# Side-chain recognition between a minibinder and a Helicobacter YhcH/YjgK/YiaL family protein

The target was a YhcH/YjgK/YiaL family protein from Helicobacter.

Target sequence: MAFVGKLCDMRAMFHTQALLGIYTYLSNACTKGSCEFERILSDEQTIQLDSGAFAIEQSYHLKDLSKAFYETHRNYVDLQLVVQGEEIFSIAAASDCAIKDPYNAQKDLITYHPPKHSSTLHLSAGMLAVFFPYDVHSGGLGAESLGIKPVYKSVVKVPVDLLAPRF

Starting binder sequence: SAEERAQRAQELAFDRLMEKALELDDDGWAYFTFEDGVFTVTVYSANSNINEFIAEIDVSTADM

Predicted starting complex, target first:
């Protein structure tokens, strides 16, 4: 089950010292004028965080649902933060999906053919989506409804063991 | 301190909310809000091509 909300409404999820560092990064990334915010708007980088977590700071133009790329990860939970702009995600159960490319350990990636059933999520600036290893997801969507425009985001990869006692 | 107790109550309420949401064991998604000391989660199914409403769960930090 994926979790979605404003970052500020989800702070209690980050209740350990390891998770607090991740929340601090995400909070700074949402803060206009911070180093993290300005870096995300101007560049693309991978940032190492505490306890084996890392952030992929990226931007891209929204695409049509027909170009959706469906994926899961095995070793990490995705914390996807919209910093500026907006995007639509498509999500599905793994049981509704056929594997396209089997697990690639170098990329920590499984890809899927388009699902039989899916739901859509609309995220805007300051919103967080949490995708667990079993949550099939596709991001960067919404070109048809929102336009072909950029979204600026950070995808934090959190080792599953950091969340294991609760999830 | 009062701040530490309030933070702990929010953590306990979030844990209880998560436990209730995960008990539904749906393949969908949950939308979280926190307002006036109350966590609300709305759960939607992904078993159709629509965001089908499943449940709404409220947990007050005042009950922690």
């Amino acid at each position: 089950m994926a979790f979605v909300g404003k970052l500020c409404d989800m702070r209690a999820m980050f209740h350990t010292q390891a998770l607090l560092g991740i929340y601090t990064y995400l909070s700074n990334a949402c803060t206009k004028g911070s180093c993290e915010f300005e870096r995300i708007l101007s560049d693309e980088q991978t940032i190492q965080l505490d306890s084996g977590a890392f952030a992929i700071e990226q931007s891209y133009h929204l695409k049509d649902l027909s170009k959706a790329f469906y994926e899961t990860h095995r070793n990490y939970v995705d914390l996807q933060l919209v910093v500026q702009g907006e995007e639509i995600f498509s999500i599905a159960a793994a049981s509704d999906c056929a594997i396209k490319d089997p697990y690639n350990a170098q990329k920590d990636l499984i890809t899927y053919h388009p699902p039989k059933h899916s739901s859509t999520l609309h995220l805007s600036a300051g919103m967080l989506a949490v995708f667990f290893p079993y949550d099939v997801h596709s991001g960067g969507l919404g070109a048809e409804s929102l336009g072909i425009k950029p979204v600026y985001k950070s995808v934090v990869k959190v080792p599953v063991d950091l969340l294991a006692p609760r999830f | 301190s009062a701040e530490e107790r309030a933070q702990r109550a929010q953590e306990l309420a979030f844990d209880r909310l998560m436990e209730k949401a995960l008990e539904l064991d749906d393949d969908g998604w949950a939308y979280f809000t926190f307002e006036d000391g109350v966590f609300t989660v709305t759960v939607y199914s992904a078993n159709s091509n629509i965001n089908e409403f499943i449940a709404e769960i409220d947990v007050s930090t005042a009950d922690m």

Nothing was measured experimentally; all structures and binding effects are computational predictions.

## 1. F14W

Binder Phe14, in the first helix, rested against target Ala12 and Met13. With F14W, the binder was predicted to hold the target about as tightly as the starting design, which remained the reference, the best design so far. The indole kept both partners and reached target Phe3, while binder Glu11 lost target His15 and other contacts shifted. Gains and losses may have cancelled.

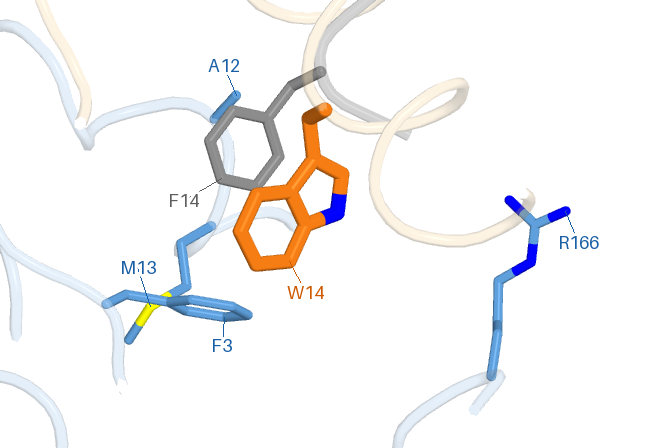
F14W, with the old side chain in gray, the new one in orange, and target Phe3, Ala12, Met13 and Arg166 in blue. The close-ups each come from a single predicted structure, whose polar contacts are dashed; the text follows the consensus of the predictions, so the two can differ.

## 2. W29Q+A46Y

Binder Trp29, in the first strand, lay against target Ala2, Val4, Ile91 and Leu121, while binder loop residue Ala46 grazed target Ile91, Asp96 and His117 to Ser119. The prediction for W29Q+A46Y was a large loss in affinity, and the pair was dropped. No reliable bound arrangement emerged. Removing an aromatic ring from a hydrophobic patch and crowding the loop were both plausible causes, but their effects could not be separated.

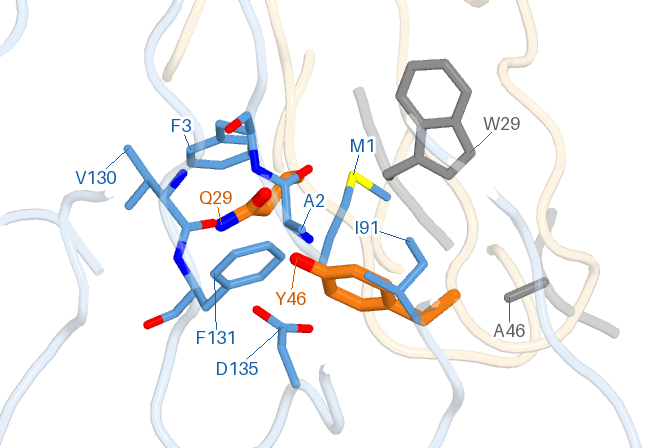
W29Q+A46Y laid onto the reference pose, with target residues including Ala2, Phe3 and Ile91.

## 3. Q7E

Gln7, in the binder's first helix, only brushed target Arg11. The Q7E candidate was expected to bind about as well as the reference and was not retained. Glu7 formed a salt bridge with the arginine, but the cost of drawing both charges away from water may have offset their attraction.

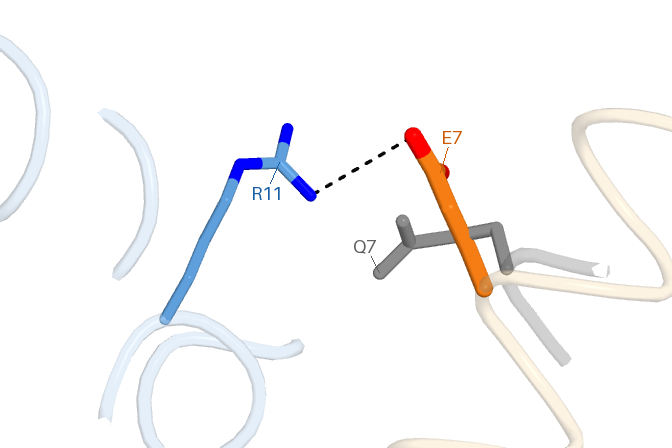
Q7E beside target Arg11.

## 4. M18V

Met18, further along the same helix, contacted target Phe3 and Phe167. With M18V, the modelled binder held the target more tightly, and it became the reference. Val18 touched the same aromatic rings, so the list of partners did not explain the gain. A short, branched side chain may have fitted this hydrophobic site while giving up less freedom of motion than methionine.

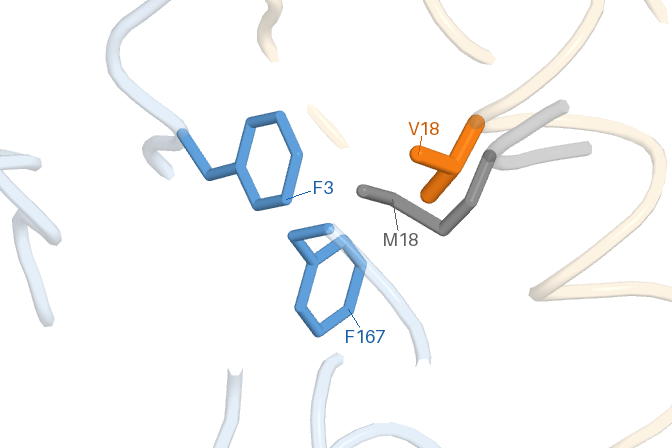
M18V with target Phe3 and Phe167.

## 5. Y31V+N47K

Binder Tyr31, in the first strand, covered target Val4, Gly5 and Met127, and binder loop residue Asn47 lightly touched target Ala93, Asp96 and His117. The computed result for Y31V+N47K was a gain in affinity, and both mutations were carried forward.

Val31 kept only a marginal contact with target Val4, while Lys47 settled against target Ala93. Among other shifts, target Ser119 exchanged a hydrogen bond with binder Asn51 for one with binder Trp29. A positive charge near target Asp96 may have helped, although this candidate isolated neither mutation.

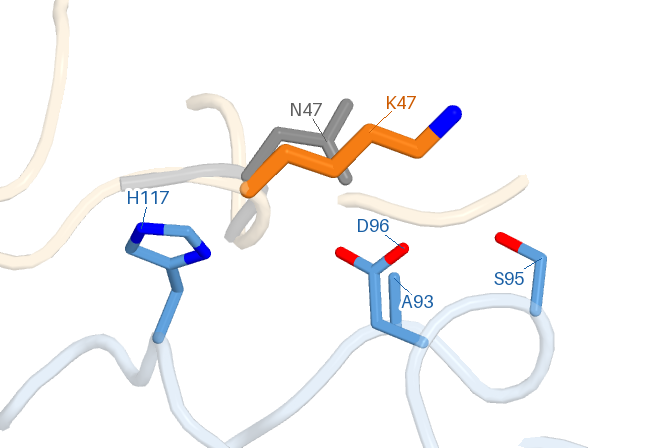
N47K with target Ala93, Ser95, Asp96 and His117.

## 6. D26V

Asp26, in the loop before the binder's first strand, shared a backbone hydrogen bond with target Met1. The D26V candidate was predicted to bind more avidly than the reference and replaced it.

Val26 lost that bond and scarcely reached Met1. Elsewhere, binder Phe32 gained target Met10, binder Val43 gained target Met1, and binder Lys47 hydrogen-bonded to target Ser95, while the helix shed some packing. The benefit may therefore have been indirect, arising from a changed loop that reseated the binder.

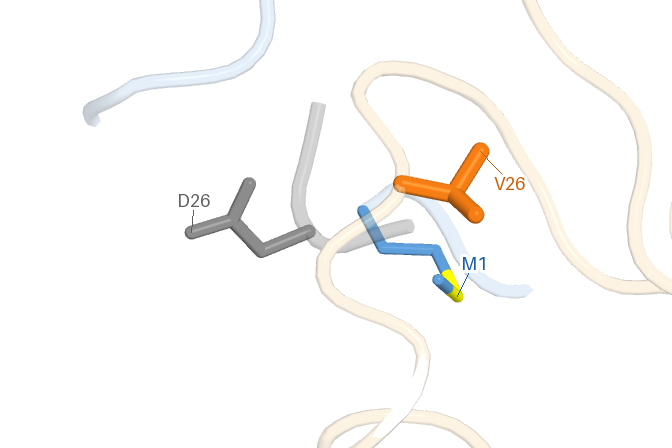
D26V beside target Met1.

## 7. A21V

Binder Ala21, in the first helix, made glancing contact with target Met1. With A21V, predicted binding was about as tight as before, and the reference stood. Both Val21 and binder Val26 now pressed against Met1. The extra packing may have been too slight to matter, or offset by valine's lower preference for helices.

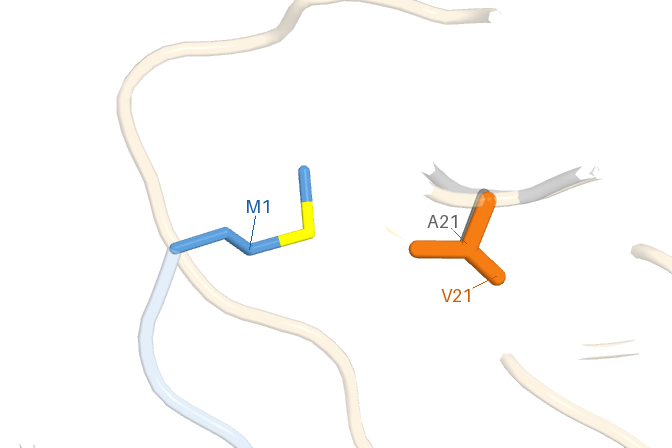
A21V beside target Met1.

## 8. A46Q

In the reference, binder loop residue Ala46 sat against target Ile91. The calculation for A46Q indicated a large loss in affinity, and the mutation was rejected.

Gln46 contacted target Ile91 and Ala92 and hydrogen-bonded to Ser119 and the backbone of Ile91 and Ala93. However, binder Ser45 lost its bond to target Ser119, and binder Lys47 lost both its bond to target Ser95 and a salt bridge with target Asp96. The larger side chain probably made its contacts by displacing its neighbours, a reading also consistent with the earlier candidate containing A46Y.

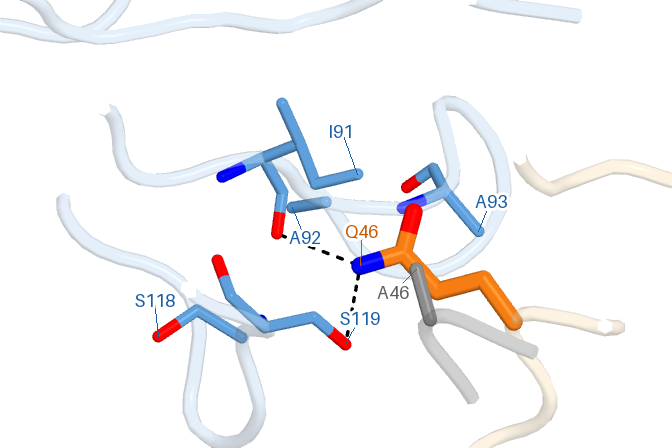
A46Q with target Ile91, Ala92, Ala93, Ser118 and Ser119.

## 9. A21V+V31Y

Binder Ala21 in the helix and Val31 in the first strand only skimmed target Met1 and Val4, respectively. The A21V+V31Y candidate was expected to bind about as well as the reference and was set aside.

Val21 again met Met1, and Tyr31 recovered target Val4, Gly5 and Met127. Because A21V alone had been neutral, tyrosine and valine seemed interchangeable at position 31. That pointed indirectly to N47K as the useful part of candidate 5.

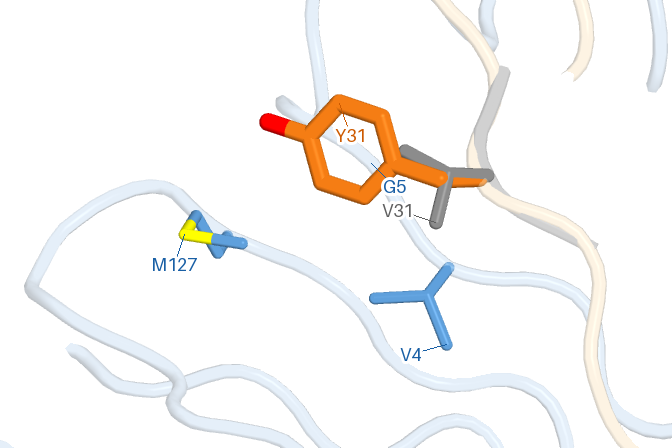
V31Y with target Val4, Gly5 and Met127.

## 10. A21V+D27E

Binder loop residue Asp27 leaned on target Ala93, and binder Ala21 lay at the edge of target Met1. With A21V+D27E, the modelled binder held the target just as tightly, and neither mutation was kept. Val21 packed as before, while Glu27 retained Ala93 and added hydrogen bonds to target Ser95 and the backbone of Ala94 and Ser95. The longer carboxylate apparently suited these polar groups, though its bonds may merely have replaced bonds to water.

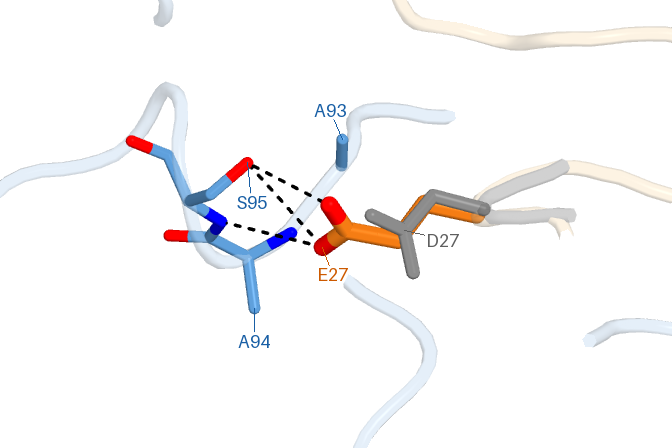
D27E with target Ala93, Ala94 and Ser95.

## 11. T33N

Thr33, in the binder's first strand, hardly touched target Asp9. The prediction for T33N was a loss in affinity, so threonine stayed.

Asn33 was equally peripheral. Binder Gln10 gained contacts with target Cys8 and Asp9, but binder Glu11, Val18 and Phe34 lost target His15, Phe3 and Asp9, respectively. Threonine favors strands more than asparagine does, and it may have served mainly to hold the binder in shape.

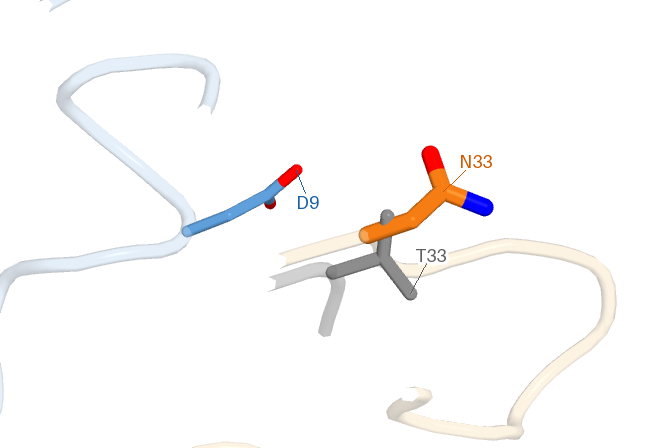
T33N beside target Asp9.

## 12. V43A

Binder Val43, in the second strand, packed against target Met1. The V43A candidate was predicted to bind far less avidly than the reference and was discarded. Ala43 barely reached Met1. As with T33N, binder Glu11, Val18 and Phe34 lost contacts while binder Gln10 found the target backbone. Trimming the valine probably removed hydrophobic support for both Met1 and the surrounding binder structure.

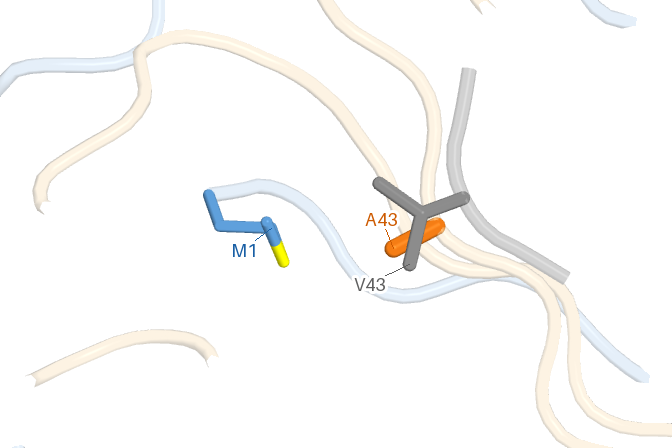
V43A beside target Met1.

## 13. A30Q

Binder Ala30, in the first strand, touched target Met1 and paired its backbone with target Ala2 and Val4. With A30Q, computed binding was far weaker, and alanine was retained. The candidate could not be placed on the target with confidence, so its contacts were unknown. Glutamine was probably too large for a position where the binder and target strands had to approach closely.

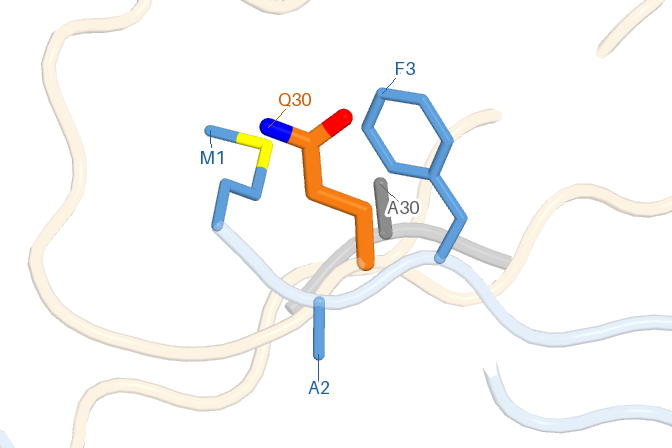
A30Q laid onto the reference pose, with target Met1, Ala2 and Phe3.

## 14. V31A

The next residue of the binder strand, Val31, made only slight contact with target Val4. For V31A, the calculation pointed to a loss in affinity, and the reference was unchanged. Ala31 still grazed Val4, so contacts did not account for the result. Valine and tyrosine both favor strands more than alanine does, which could explain all three residues tried here.

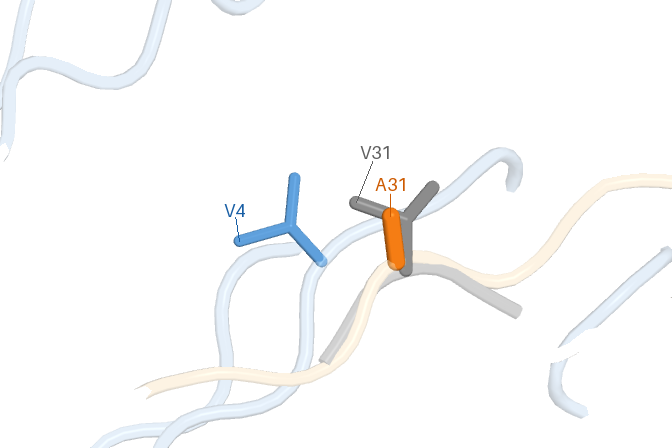
V31A beside target Val4.

## 15. S45H

Ser45, in the binder's second strand, hydrogen-bonded through its backbone to target Ser119. The S45H candidate was expected to bind about as well as the reference and was not adopted. His45 found no consistent partner, and binder Lys47 lost its bonds to target Ser95 and Asp96. New hydrophobic contacts may have compensated, as binder Leu22 reached target Phe167 and binder Trp29 reached target Val4 and Phe89.

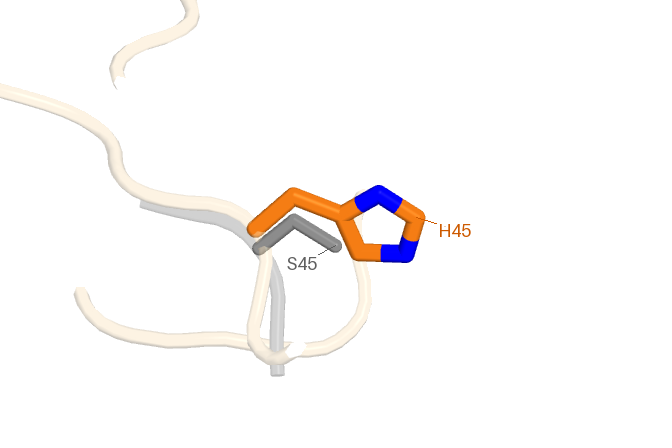
S45H, with no target residue near enough to be drawn.

## 16. F14V

In the reference helix, binder Phe14 contacted target Ala12, Met13 and Phe167. With F14V, the binder was predicted to hold on about as tightly, and phenylalanine stayed. Val14 kept Ala12 and Met13 but not Phe167, while binder Phe32 shifted from target Met10 to Met13. Together with F14W, this suggested a site that accepted hydrophobic side chains of quite different sizes.

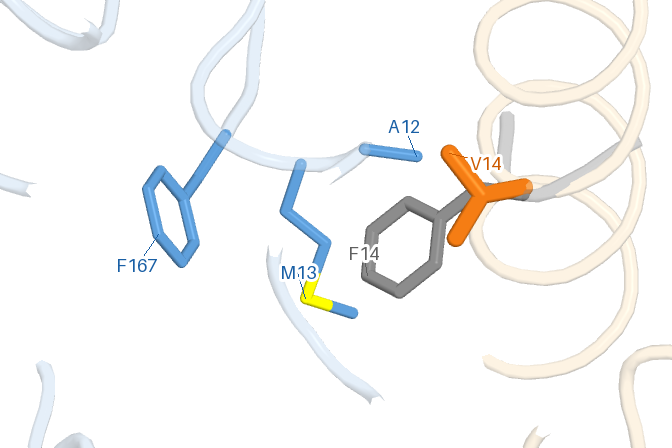
F14V with target Ala12, Met13 and Phe167.

## 17. D27L

Binder Asp27 rested on target Ala93 from the loop preceding the first strand. The computed effect of D27L was a large loss in affinity, and it was rejected.

Leu27 made no lasting target contact. Binder Glu11, Val18 and Ala30 lost their packing against target His15, Phe3 and Met1, respectively, although binder Gln10 gained contacts. Since glutamate had been tolerated, the position probably needed a polar or acidic group, either to face the target backbone near Ser95 or to maintain the binder's loop.

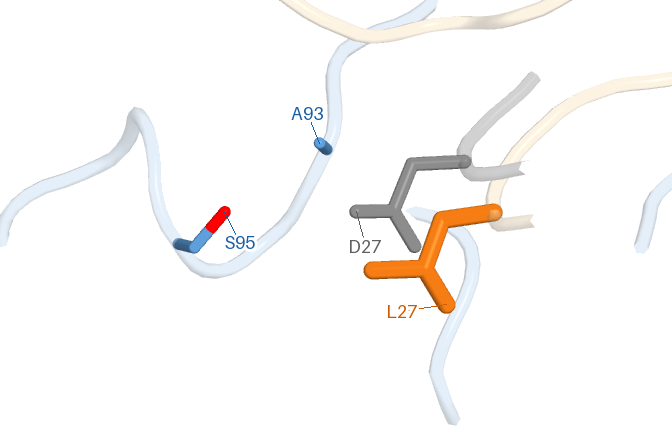
D27L with target Ala93 and Ser95.

## 18. N49D

Binder loop residue Asn49 lay against target His117 and hydrogen-bonded to the backbone of target Ser118. The N49D candidate was predicted to bind about as well as the reference and was not carried forward. Asp49 preserved both interactions and added a hydrogen bond to His117. Its similar shape probably maintained the fit, with the new bond doing little more than repaying the cost of desolvating a charge.

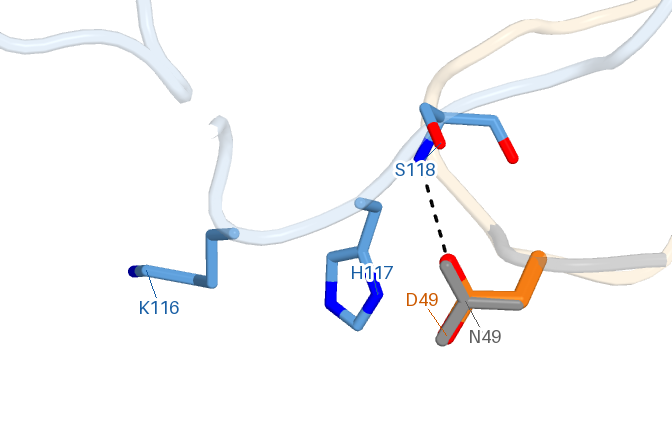
N49D with target Lys116, His117 and Ser118.

## The final design and the target's preferences

The best design overall was candidate 6, which carried M18V+D26V+Y31V+N47K. It was predicted to bind far better than the starting design, and its interface was modelled with confidence.

Final binder sequence: SAEERAQRAQELAFDRLVEKALELDVDGWAVFTFEDGVFTVTVYSAKSNINEFIAEIDVSTADM

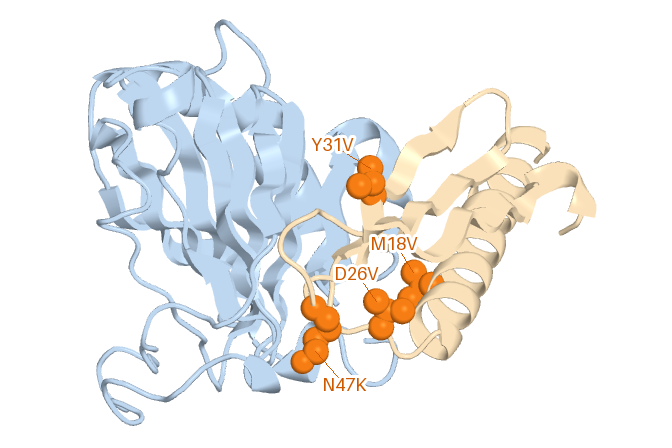
The whole final complex, with the target in pale blue, the binder in pale orange, and side chains that differ from the start as orange spheres.

The predictions favored a binder strand paired with the target's N-terminal strand, with binder Gly28, Ala30 and Phe32 bonding to the backbone of target Ala2 and Val4. Hydrophobic side chains surrounded this pairing. Binder Trp29 lay on target Ile91 and Leu121, and binder Phe32 on target Phe3 and Met10, although neither was varied alone. Valine was preferred to methionine at binder position 18, against target Phe3 and Phe167, and to alanine at position 43, against target Met1.

Around this core, the favored binder had small residues at positions 30 and 46, strand-forming residues at 31 and 33, valine at 26 and an acidic side chain at 27. Its Lys47 complemented target Ser95 and Asp96, though that benefit was only inferred. Binder positions 7, 14, 21, 45 and 49 tolerated the substitutions tried.

The predictions argued most strongly against adding bulk at binder positions 30 or 46, shortening Val43, or placing leucine at 27. Extra hydrogen bonds or salt bridges at positions 7, 27 and 49 brought no predicted gain in affinity, and preserving the close fit of the strand and its neighbouring loops appeared to matter more.